# A minibinder against 8-oxo-dGTP diphosphatase

The surface covered by this 91-residue minibinder lies on an 8-oxo-dGTP diphosphatase from Actinomycetes. It combines the strands and loops near the target's N terminus with a loop bearing tryptophan, valine, histidine and arginine, and the edge of a further loop.

Target sequence: MTWATCDHGHAHWGRRGAAGLLLAEEGRVLLQLRARWVHRGGTWSIPGGARERGESGVQAALREANEELGLTAHAVDVRGSSTASCGGWTYETVLAVPTRQLDLHDHAESDGHRWVPLAEVEALPLHPSFRTAWSAPGSTIVAFVADSSGTP

Starting binder: NNSLNEKLEKLPPDFREDVLRMIVYMAEDYERSGGRLSEDQREYHVRFLGELARDLGHDSRRDPIAVEVDGVVYIFEVDEKRNRLTAYIYR

The predicted pose of the binder on its target:
């Protein structure tokens, strides 16, 4: 776990930026509850973390989802991404949909996962980085989840 | 000076507060459990402390990690190779 200071003077975890996997289906988003004994424990977020050397945002998001929830990359279809930046530091939200029923299980750093309806997301205690991305004016993330209402 | 406080003071305030909160939680969890952290908690805390020390230029193999918060001193002895952690709180 490393950190970097962006050009605005804010510190962020992940020298190479971070990425997370946002799965949407039927107007819901898959969120995980961070174990209480980890950094920012007790908050909800998408699976994700710092990018490793040589990793794309998609690779990082899929690796983190596998590590945290056992997700296999072939069970999802990546549809795009939304990148937020702060002074050169980036967070990439990788937008995806399931291609099959997911077989997920919480690993040690996850205290559970839920498919959360769009209208209920902001009522949860959200990880600050995820809240920022979710609440951003004109967020493509919220629209992506909303548009998944017609996805089979 | 083995204390990390000077190095932590150079961080943005909200980030420093987040790190200090985690330091306090880890030491208190250790004390509350009587040193009987779960394997997963111990591995996470050992990794967190080791990585934090390296990012701040502190050699945790040579010197314990010491941080003062509100007059309380928190000290960690970390052995990453053996996955061992001991915490002390001096109130």
């Amino acid at each position: 776990m490393t950190w970097a200071t962006c050009d605005h003077g804010h510190a962020h975890w992940g020298r190479r930026g971070a990425a997370g996997l946002l799965l949407a289906e039927e107007g819901r988003v898959l969120l995980q509850l961070r174990a209480r004994w980890v950094h920012r424990g007790g908050t909800w977020s998408i699976p994700g973390g710092a990018r490793e050397r040589g990793e794309s945002g998609v690779q990082a998001a899929l690796r983190e989802a596998n590590e945290e929830l056992g997700l296999t990359a072939h069970a999802v279809d990546v549809r795009g991404s939304s990148t937020a930046s702060c002074g050169g530091w980036t967070y990439e939200t990788v937008l995806a949909v399931p291609t099959r029923q997911l077989d997920l299980h919480d690993h040690a750093e996850s205290d559970g996962h839920r498919w959360v309806p769009l209208a209920e997301v902001e009522a949860l205690p959200l990880h600050p980085s995820f809240r920022t991305a979710w609440s951003a004016p004109g967020s493509t993330i919220v629209a992506f989840v909303a548009d998944s209402s017609g996805t089979p | 000076n083995n204390s990390l406080n000077e190095k932590l003071e150079k961080l943005p305030p909200d980030f420093r507060e987040d790190v200090l909160r985690m330091i306090v939680y880890m030491a208190e969890d250790y004390e509350r459990s009587g040193g009987r952290l779960s394997e997963d908690q111990r591995e996470y805390h050992v990794r967190f402390l080791g990585e934090l020390a390296r990012d701040l230029g502190h050699d945790s193999r040579r010197d314990p990690i010491a941080v003062e918060v509100d007059g309380v001193v928190y000290i960690f002895e970390v052995d990453e190779k053996r996955n061992r952690l001991t915490a002390y709180i001096y109130r």

All structures and binding changes described here are computational predictions, not experimental observations. Each round changes binder residues in the parent, the best design up to that point.

## Round 1: positions 41 and 45

With Gln41 to Met and His45 to Tyr, both in helix 3, the binder is predicted to bind more weakly than the parent. In the parent, Gln41 rests against target Trp37, and His45 hydrogen-bonds to that residue's backbone. The variant cannot be placed reliably, so its contacts offer no explanation. Neither change is kept.

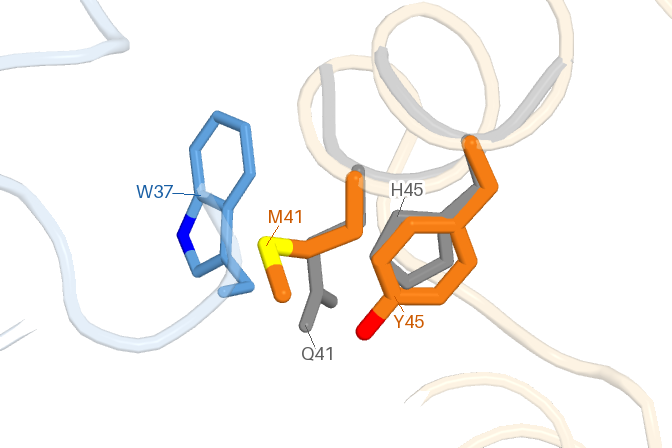
Gln41 to Met and His45 to Tyr, overlaid on the parent's pose near target Trp37, with old side chains gray, new ones orange and target residues blue. Here and below, any dashes link polar atoms that lie close in one sampled model; the discussion ignores those that don't recur across predictions.

## Round 2: positions 22 and 45

Compared with the parent, the binder carrying Met22 to Phe and His45 to Tyr shows a large gain in predicted affinity. Phe22, in helix 2, covers target Val38 and His39 as methionine did. Tyr45 keeps the backbone hydrogen bond to target Trp37 and adds packing against it. Elsewhere, binder Val19 now meets target Trp13, and binder Leu56 meets target Trp3.

Broad, rigid rings may fit this loop better, though neither change is tested alone. The variant becomes the parent.

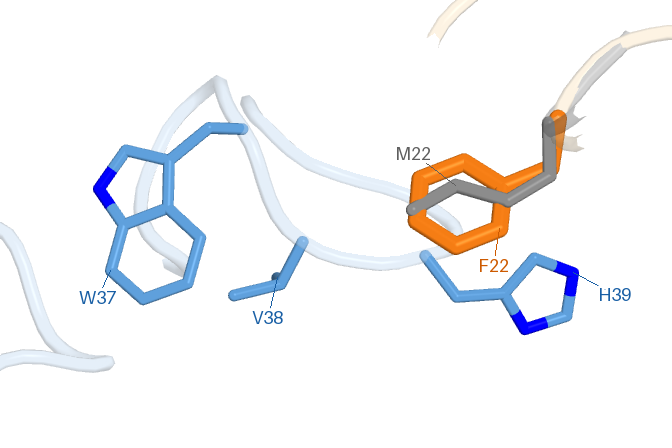
Met22 to Phe beside target Trp37, Val38 and His39.

## Round 3: positions 11 and 18

Leu11 to Glu with Asp18 to Val, set against the parent, leaves a large predicted advantage to the parent. Its loop residue Leu11 touches target Trp3, while Asp18 in helix 2 hydrogen-bonds to target His39 and forms a salt bridge with target Arg40. No dependable arrangement emerges for the variant, plausibly because it puts charge at a nonpolar contact and hydrocarbon at a polar one. The parent stays.

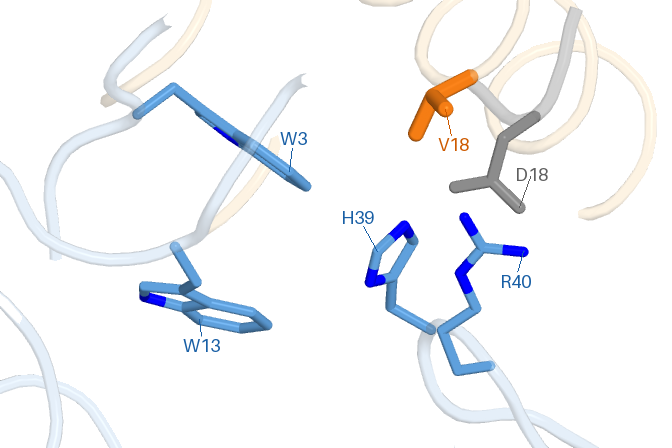
Asp18 to Val with target Trp3, Trp13, His39 and Arg40.

## Round 4: positions 41 and 55

Given Gln41 to Thr and Asp55 to Leu, the binder is expected to bind far more weakly than the parent. The original residues lie against target Trp37 and target Thr2 and Trp3, respectively. The variant's position is uncertain, so the cause remains open, although β-branched threonine generally suits helices poorly. Both changes are dropped.

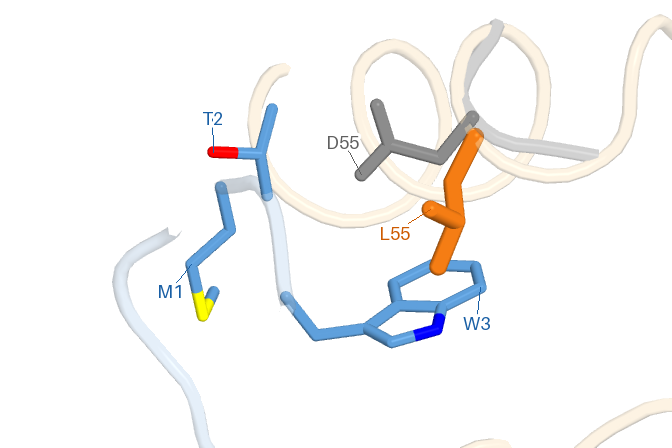
Asp55 to Leu, overlaid on the parent's pose near target Met1, Thr2 and Trp3.

## Round 5: positions 41 and 51

Relative to the parent, the binder carrying Gln41 to Glu and Glu51 to Asp shows essentially no change in computed affinity. Glu41 has nearly the shape of glutamine and still meets target Trp37. Further along helix 3, Asp51 preserves the packing and backbone hydrogen bond with target Met1 and adds contact with target Thr2. These conservative changes are not carried forward.

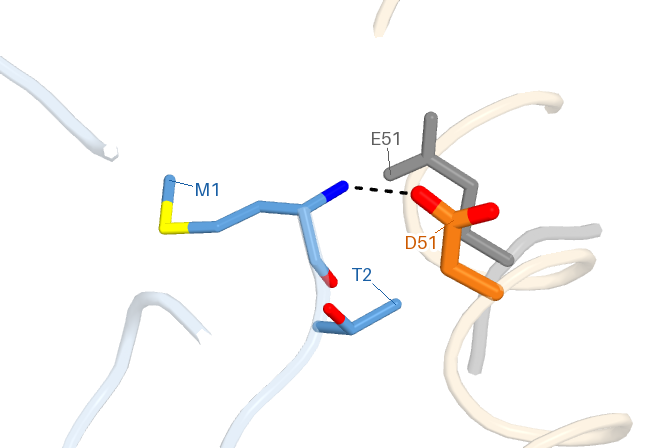
Glu51 to Asp beside target Met1 and Thr2.

## Round 6: positions 18 and 25

Between the parent and a variant with Asp18 to Glu and Tyr25 to Trp, predicted binding strongly favors the parent. Glu18 retains the bonds to target His39 and Arg40, and Trp25, also in helix 2, lies against target Trp37 as tyrosine did. Both side chains grow, but the contacts do not explain the loss. The parent is retained.

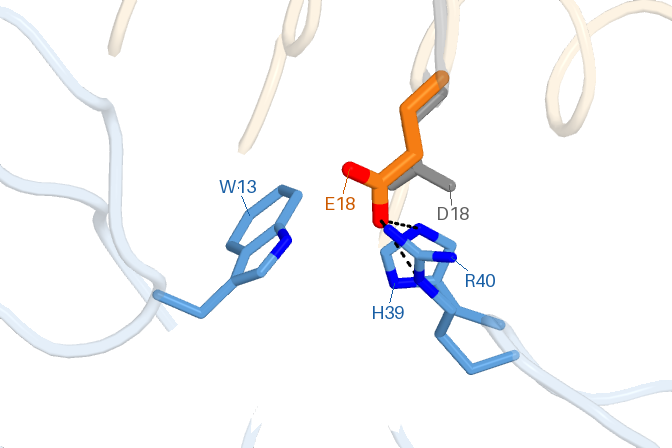
Asp18 to Glu with target Trp13, His39 and Arg40.

## Round 7: positions 44 and 45

With Tyr44 to Glu and Tyr45 to Ile, modelled binding is far weaker than the parent's. Tyr44 spans target Trp37, Val38 and Glu109 and hydrogen-bonds to the backbone of target His39, while Tyr45 holds target Trp37. The variant has no credible placement and is discarded. Removing both rings and their hydroxyls probably deprives helix 3 of its grip on this loop.

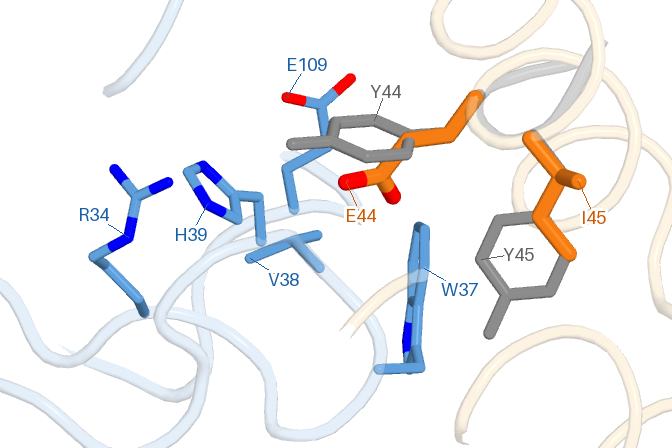
Tyr44 to Glu and Tyr45 to Ile, overlaid on the parent's pose near target Trp37, Val38, His39 and Glu109.

## Round 8: positions 48 and 55

Compared with the parent, the binder carrying Phe48 to Tyr and Asp55 to Tyr loses predicted affinity. In helix 3, Phe48 touches target Met1, Trp13 and His39, but Tyr48 keeps only the last. Tyr55 reaches target Trp3, Ala4 and Ala11 and hydrogen-bonds to target Thr5.

Although binder Glu51 gains contact with target Trp13, binder Leu11, Pro12 and Phe15 each lose packing on the target's strands. The new contacts seem to come at the expense of the existing fit, and the parent stays.

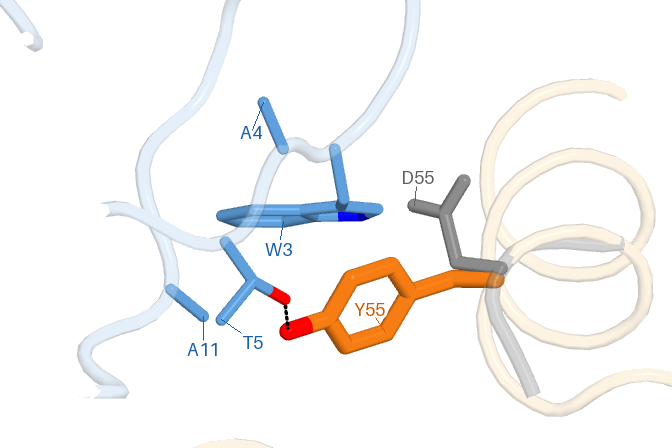
Asp55 to Tyr near target Trp3, Ala4, Thr5 and Ala11, with the parent overlaid on the new pose.

## Round 9: positions 12 and 18

Pro12 to Ser with Asp18 to Glu, weighed against the parent, gives the parent the predicted advantage. In the binder's loop, proline's packing against target His10 and Ala11 is traded for a hydrogen bond to the backbone of target Gly9. Glu18 keeps its polar partners, but binder Leu11 leaves target Trp3, and binder Phe15 and Val19 leave target Trp13. A looser loop or a longer acid could be responsible. Neither is kept.

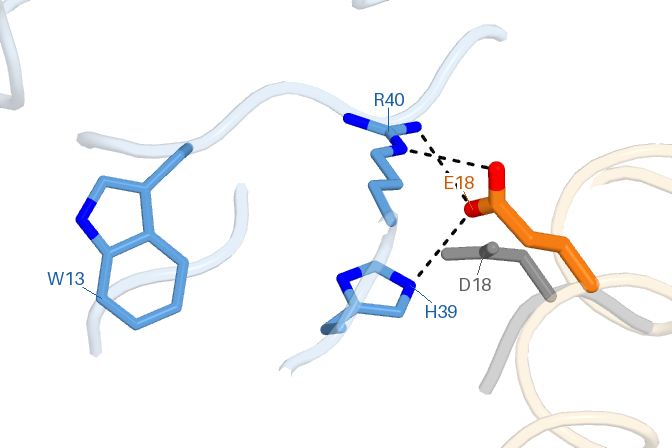
Asp18 to Glu beside target Trp13, His39 and Arg40.

## Round 10: positions 25 and 41

With Tyr25 to Val and Gln41 to Glu, the binder is predicted to bind about as strongly as the parent. Val25 only grazes target Arg36 and Trp37, while Glu41 stays against that tryptophan. Binder Asp18 gains a hydrogen bond to target Trp13, but binder Arg47 loses its salt bridge to target Glu109, and binder Phe48 leaves target His39. The ring at position 25 appears dispensable, though the parent remains unchanged.

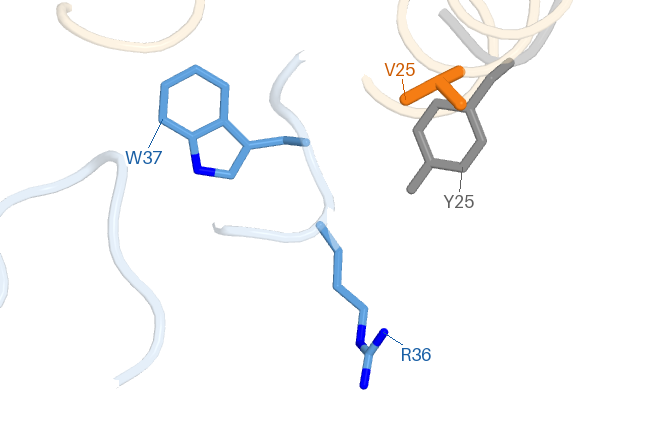
Tyr25 to Val near target Arg36 and Trp37.

## Round 11: positions 11 and 52

Relative to the parent, Leu11 to Val with Leu52 to Phe brings no appreciable change in modelled affinity. Both positions, one in the loop and one in helix 3, touch target Trp3 before and after. That ring seems to tolerate nonpolar neighbors of differing size. The changes are not adopted.

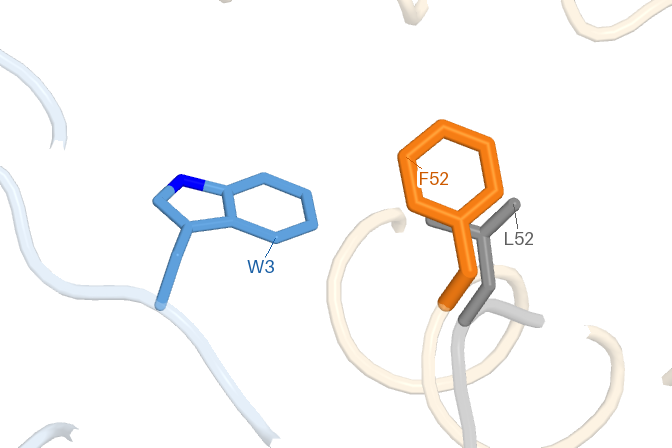
Leu52 to Phe beside target Trp3.

## Round 12: positions 51 and 55

Glu51 to Asp with Asp55 to Glu, set against the parent, gives the variant the predicted advantage. Asp51 maintains the backbone hydrogen bond to target Met1. Glu55 still lies against target Thr2 and Trp3 and now forms a salt bridge with target Arg15.

The extra methylene plausibly brings the charge within reach. This fits the neutral result with Asp51 in round 5, although Glu55 is never tested alone. Both changes pass into the new parent.

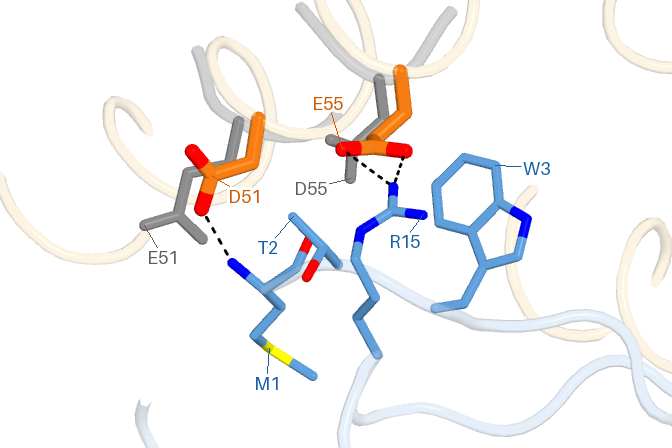
Asp55 to Glu and Glu51 to Asp with target Met1, Thr2, Trp3 and Arg15.

## Round 13: positions 19 and 25

With Val19 to Ile and Tyr25 to Val, both in helix 2, the binder is predicted to bind more strongly than the parent. Ile19 presents a larger side chain to the same partner, target Trp13. Val25 gives up tyrosine's hydrogen bond to the backbone of target Arg36 and most contact with target Trp37.

Binder Asp18 gains a hydrogen bond to target Trp13, and binder Phe15 and Asp51 reach target His12 and Thr2, respectively. Together the changes may seat the binder more closely on the strands. Both are carried forward.

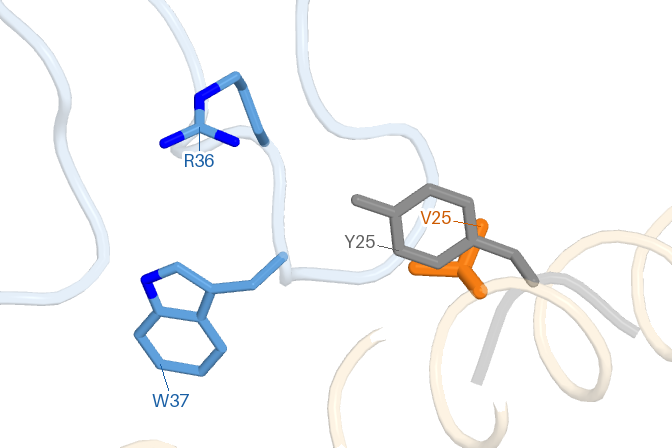
Tyr25 to Val beside target Arg36 and Trp37.

## Round 14: positions 15 and 45

Compared with the parent, the binder carrying Phe15 to Glu and Tyr45 to Glu shows a large loss of computed affinity. Phe15, in helix 2, spans target Trp3, Ala11, His12 and Trp13, whereas Glu15 instead pairs with target Arg40. Glu45 loses the hydrogen bond to target Trp37 and scarcely reaches it. A new salt bridge apparently cannot replace so much aromatic packing, and the parent stays.

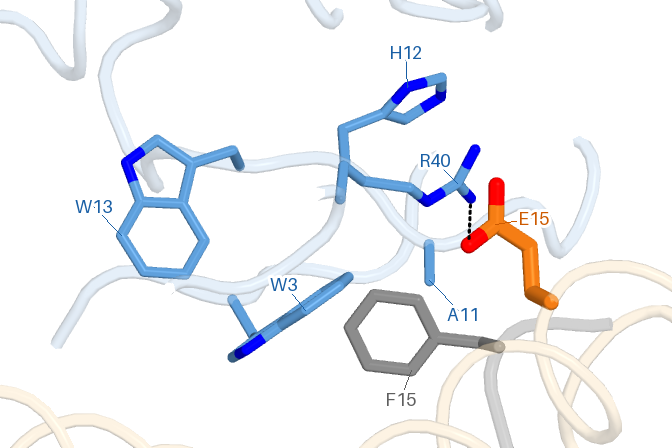
Phe15 to Glu with target Trp3, Ala11, His12, Trp13 and Arg40.

## Round 15: positions 29 and 40

Asp29 to Glu with Asp40 to Glu ties with the parent in predicted binding. In helix 2, Glu29 turns a marginal contact with target Trp37 into packing and forms a salt bridge with target Arg36. In helix 3, Glu40 keeps target Ala108 but loses target Trp37. Gains and losses may cancel, and neither change is kept.

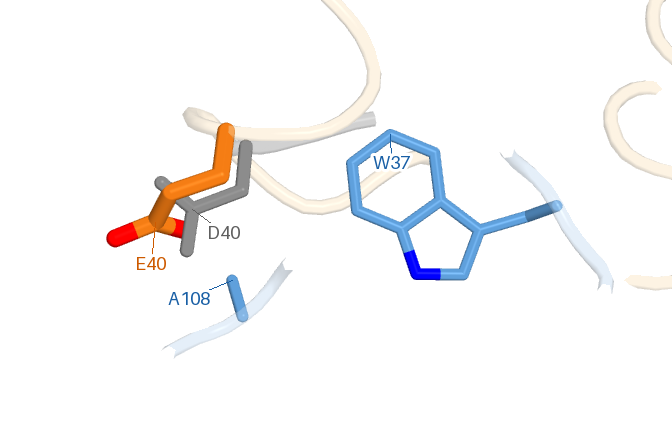
Asp40 to Glu near target Trp37 and Ala108.

## Round 16: positions 40 and 44

Given Asp40 to Phe and Tyr44 to Glu, the binder is expected to bind far more weakly than the parent. The original pair covers target Trp37, Val38, Ala108 and Glu109, and the variant finds no convincing position. As in round 7, an acid replaces a ring near target Glu109, so lost packing and charge repulsion are plausible, though Phe40 may contribute. The variant is set aside.

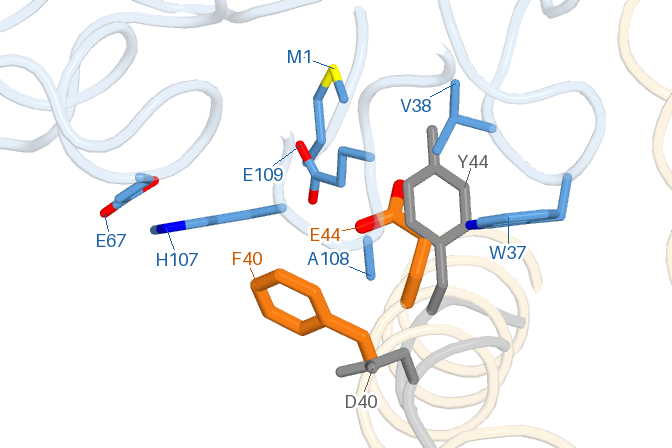
Tyr44 to Glu and Asp40 to Phe with target Trp37, Val38, Ala108 and Glu109.

## Round 17: positions 19 and 51

Relative to the parent, Ile19 to Leu with Asp51 to Trp causes a large drop in predicted affinity. Leu19 loses steady contact with target Trp13. Trp51 exchanges the hydrogen bond to target Met1 for one to target Thr2 and leans on target Trp3. Binder Leu11, Pro12 and Phe15 all lose strand contacts, suggesting that added bulk or altered branching displaces the binder. The parent is retained.

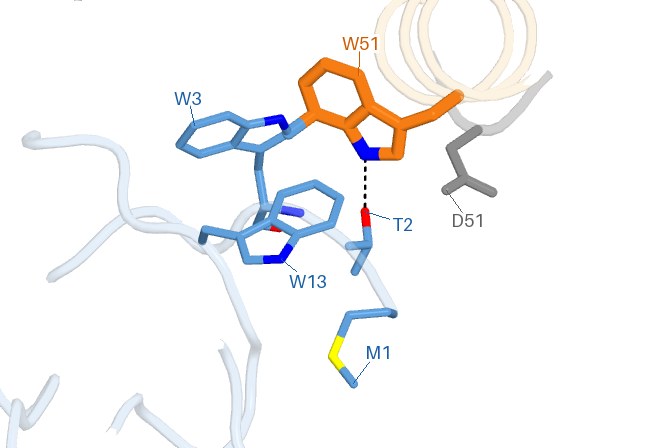
Asp51 to Trp with target Met1, Thr2, Trp3 and Trp13.

## Round 18: positions 22 and 51

Between the parent and a variant with Phe22 to Arg and Asp51 to Glu, modelled binding heavily favors the parent. Arg22 still covers target Val38 and His39 and adds a hydrogen bond to the backbone of target Trp37, but Glu51 makes no lasting contact.

Target Arg40 switches from binder Asp18 to binder Asp14, and target Trp13 loses binder Asp18 and Ile19. Since earlier parents accommodate Glu51, arginine is the likelier cause of this rearrangement, though it is not isolated. Both changes are dropped.

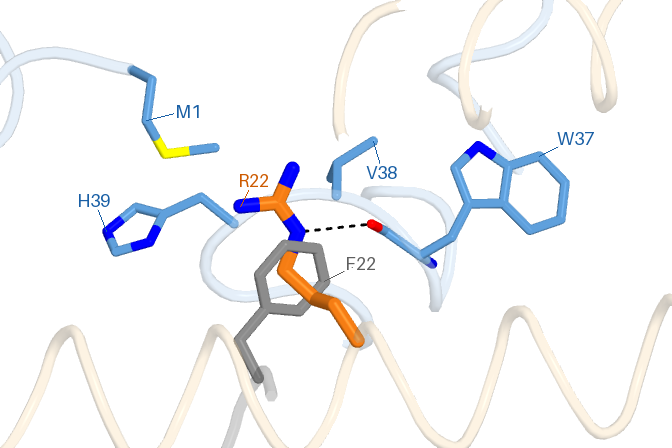
Phe22 to Arg with target Met1, Trp37, Val38 and His39.

## What the target asks of a binder

The best design comes from round 13 and is predicted to bind far better than the start, with a confidently modelled interface. It carries Val19 to Ile, Met22 to Phe, Tyr25 to Val, His45 to Tyr, Glu51 to Asp and Asp55 to Glu.

Final binder: NNSLNEKLEKLPPDFREDILRFIVVMAEDYERSGGRLSEDQREYYVRFLGDLARELGHDSRRDPIAVEVDGVVYIFEVDEKRNRLTAYIYR

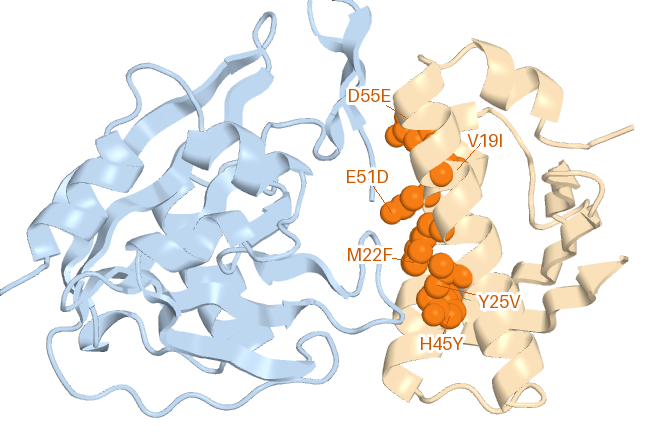
The final complex, with the target pale blue, the binder pale orange and side chains that differ from the start as orange spheres.

Because the changes come in pairs, preferences at single positions are inferences. The predictions favor nonpolar cover over two patches. Binder Phe22, Tyr44 and Tyr45 hold the target loop from Trp37 to His39, with the tyrosines also bonding to its backbone. Binder Phe15, Ile19 and Phe48, supported by nonpolar residues at 11, 52 and 56, cover the patch around target Trp3 and Trp13.

Around these patches, the predictions favor acids of suitable length: Asp18 for target His39 and Arg40, Asp51 for the backbone of target Met1, and Glu55 for target Arg15. Binder position 25 can be small, and 41 accepts glutamine or glutamate. The predictions disfavor charges in place of the central rings, replacement of Asp18, and bulky aromatics at 51 or 55, where new contacts come with lost packing on the target's strands.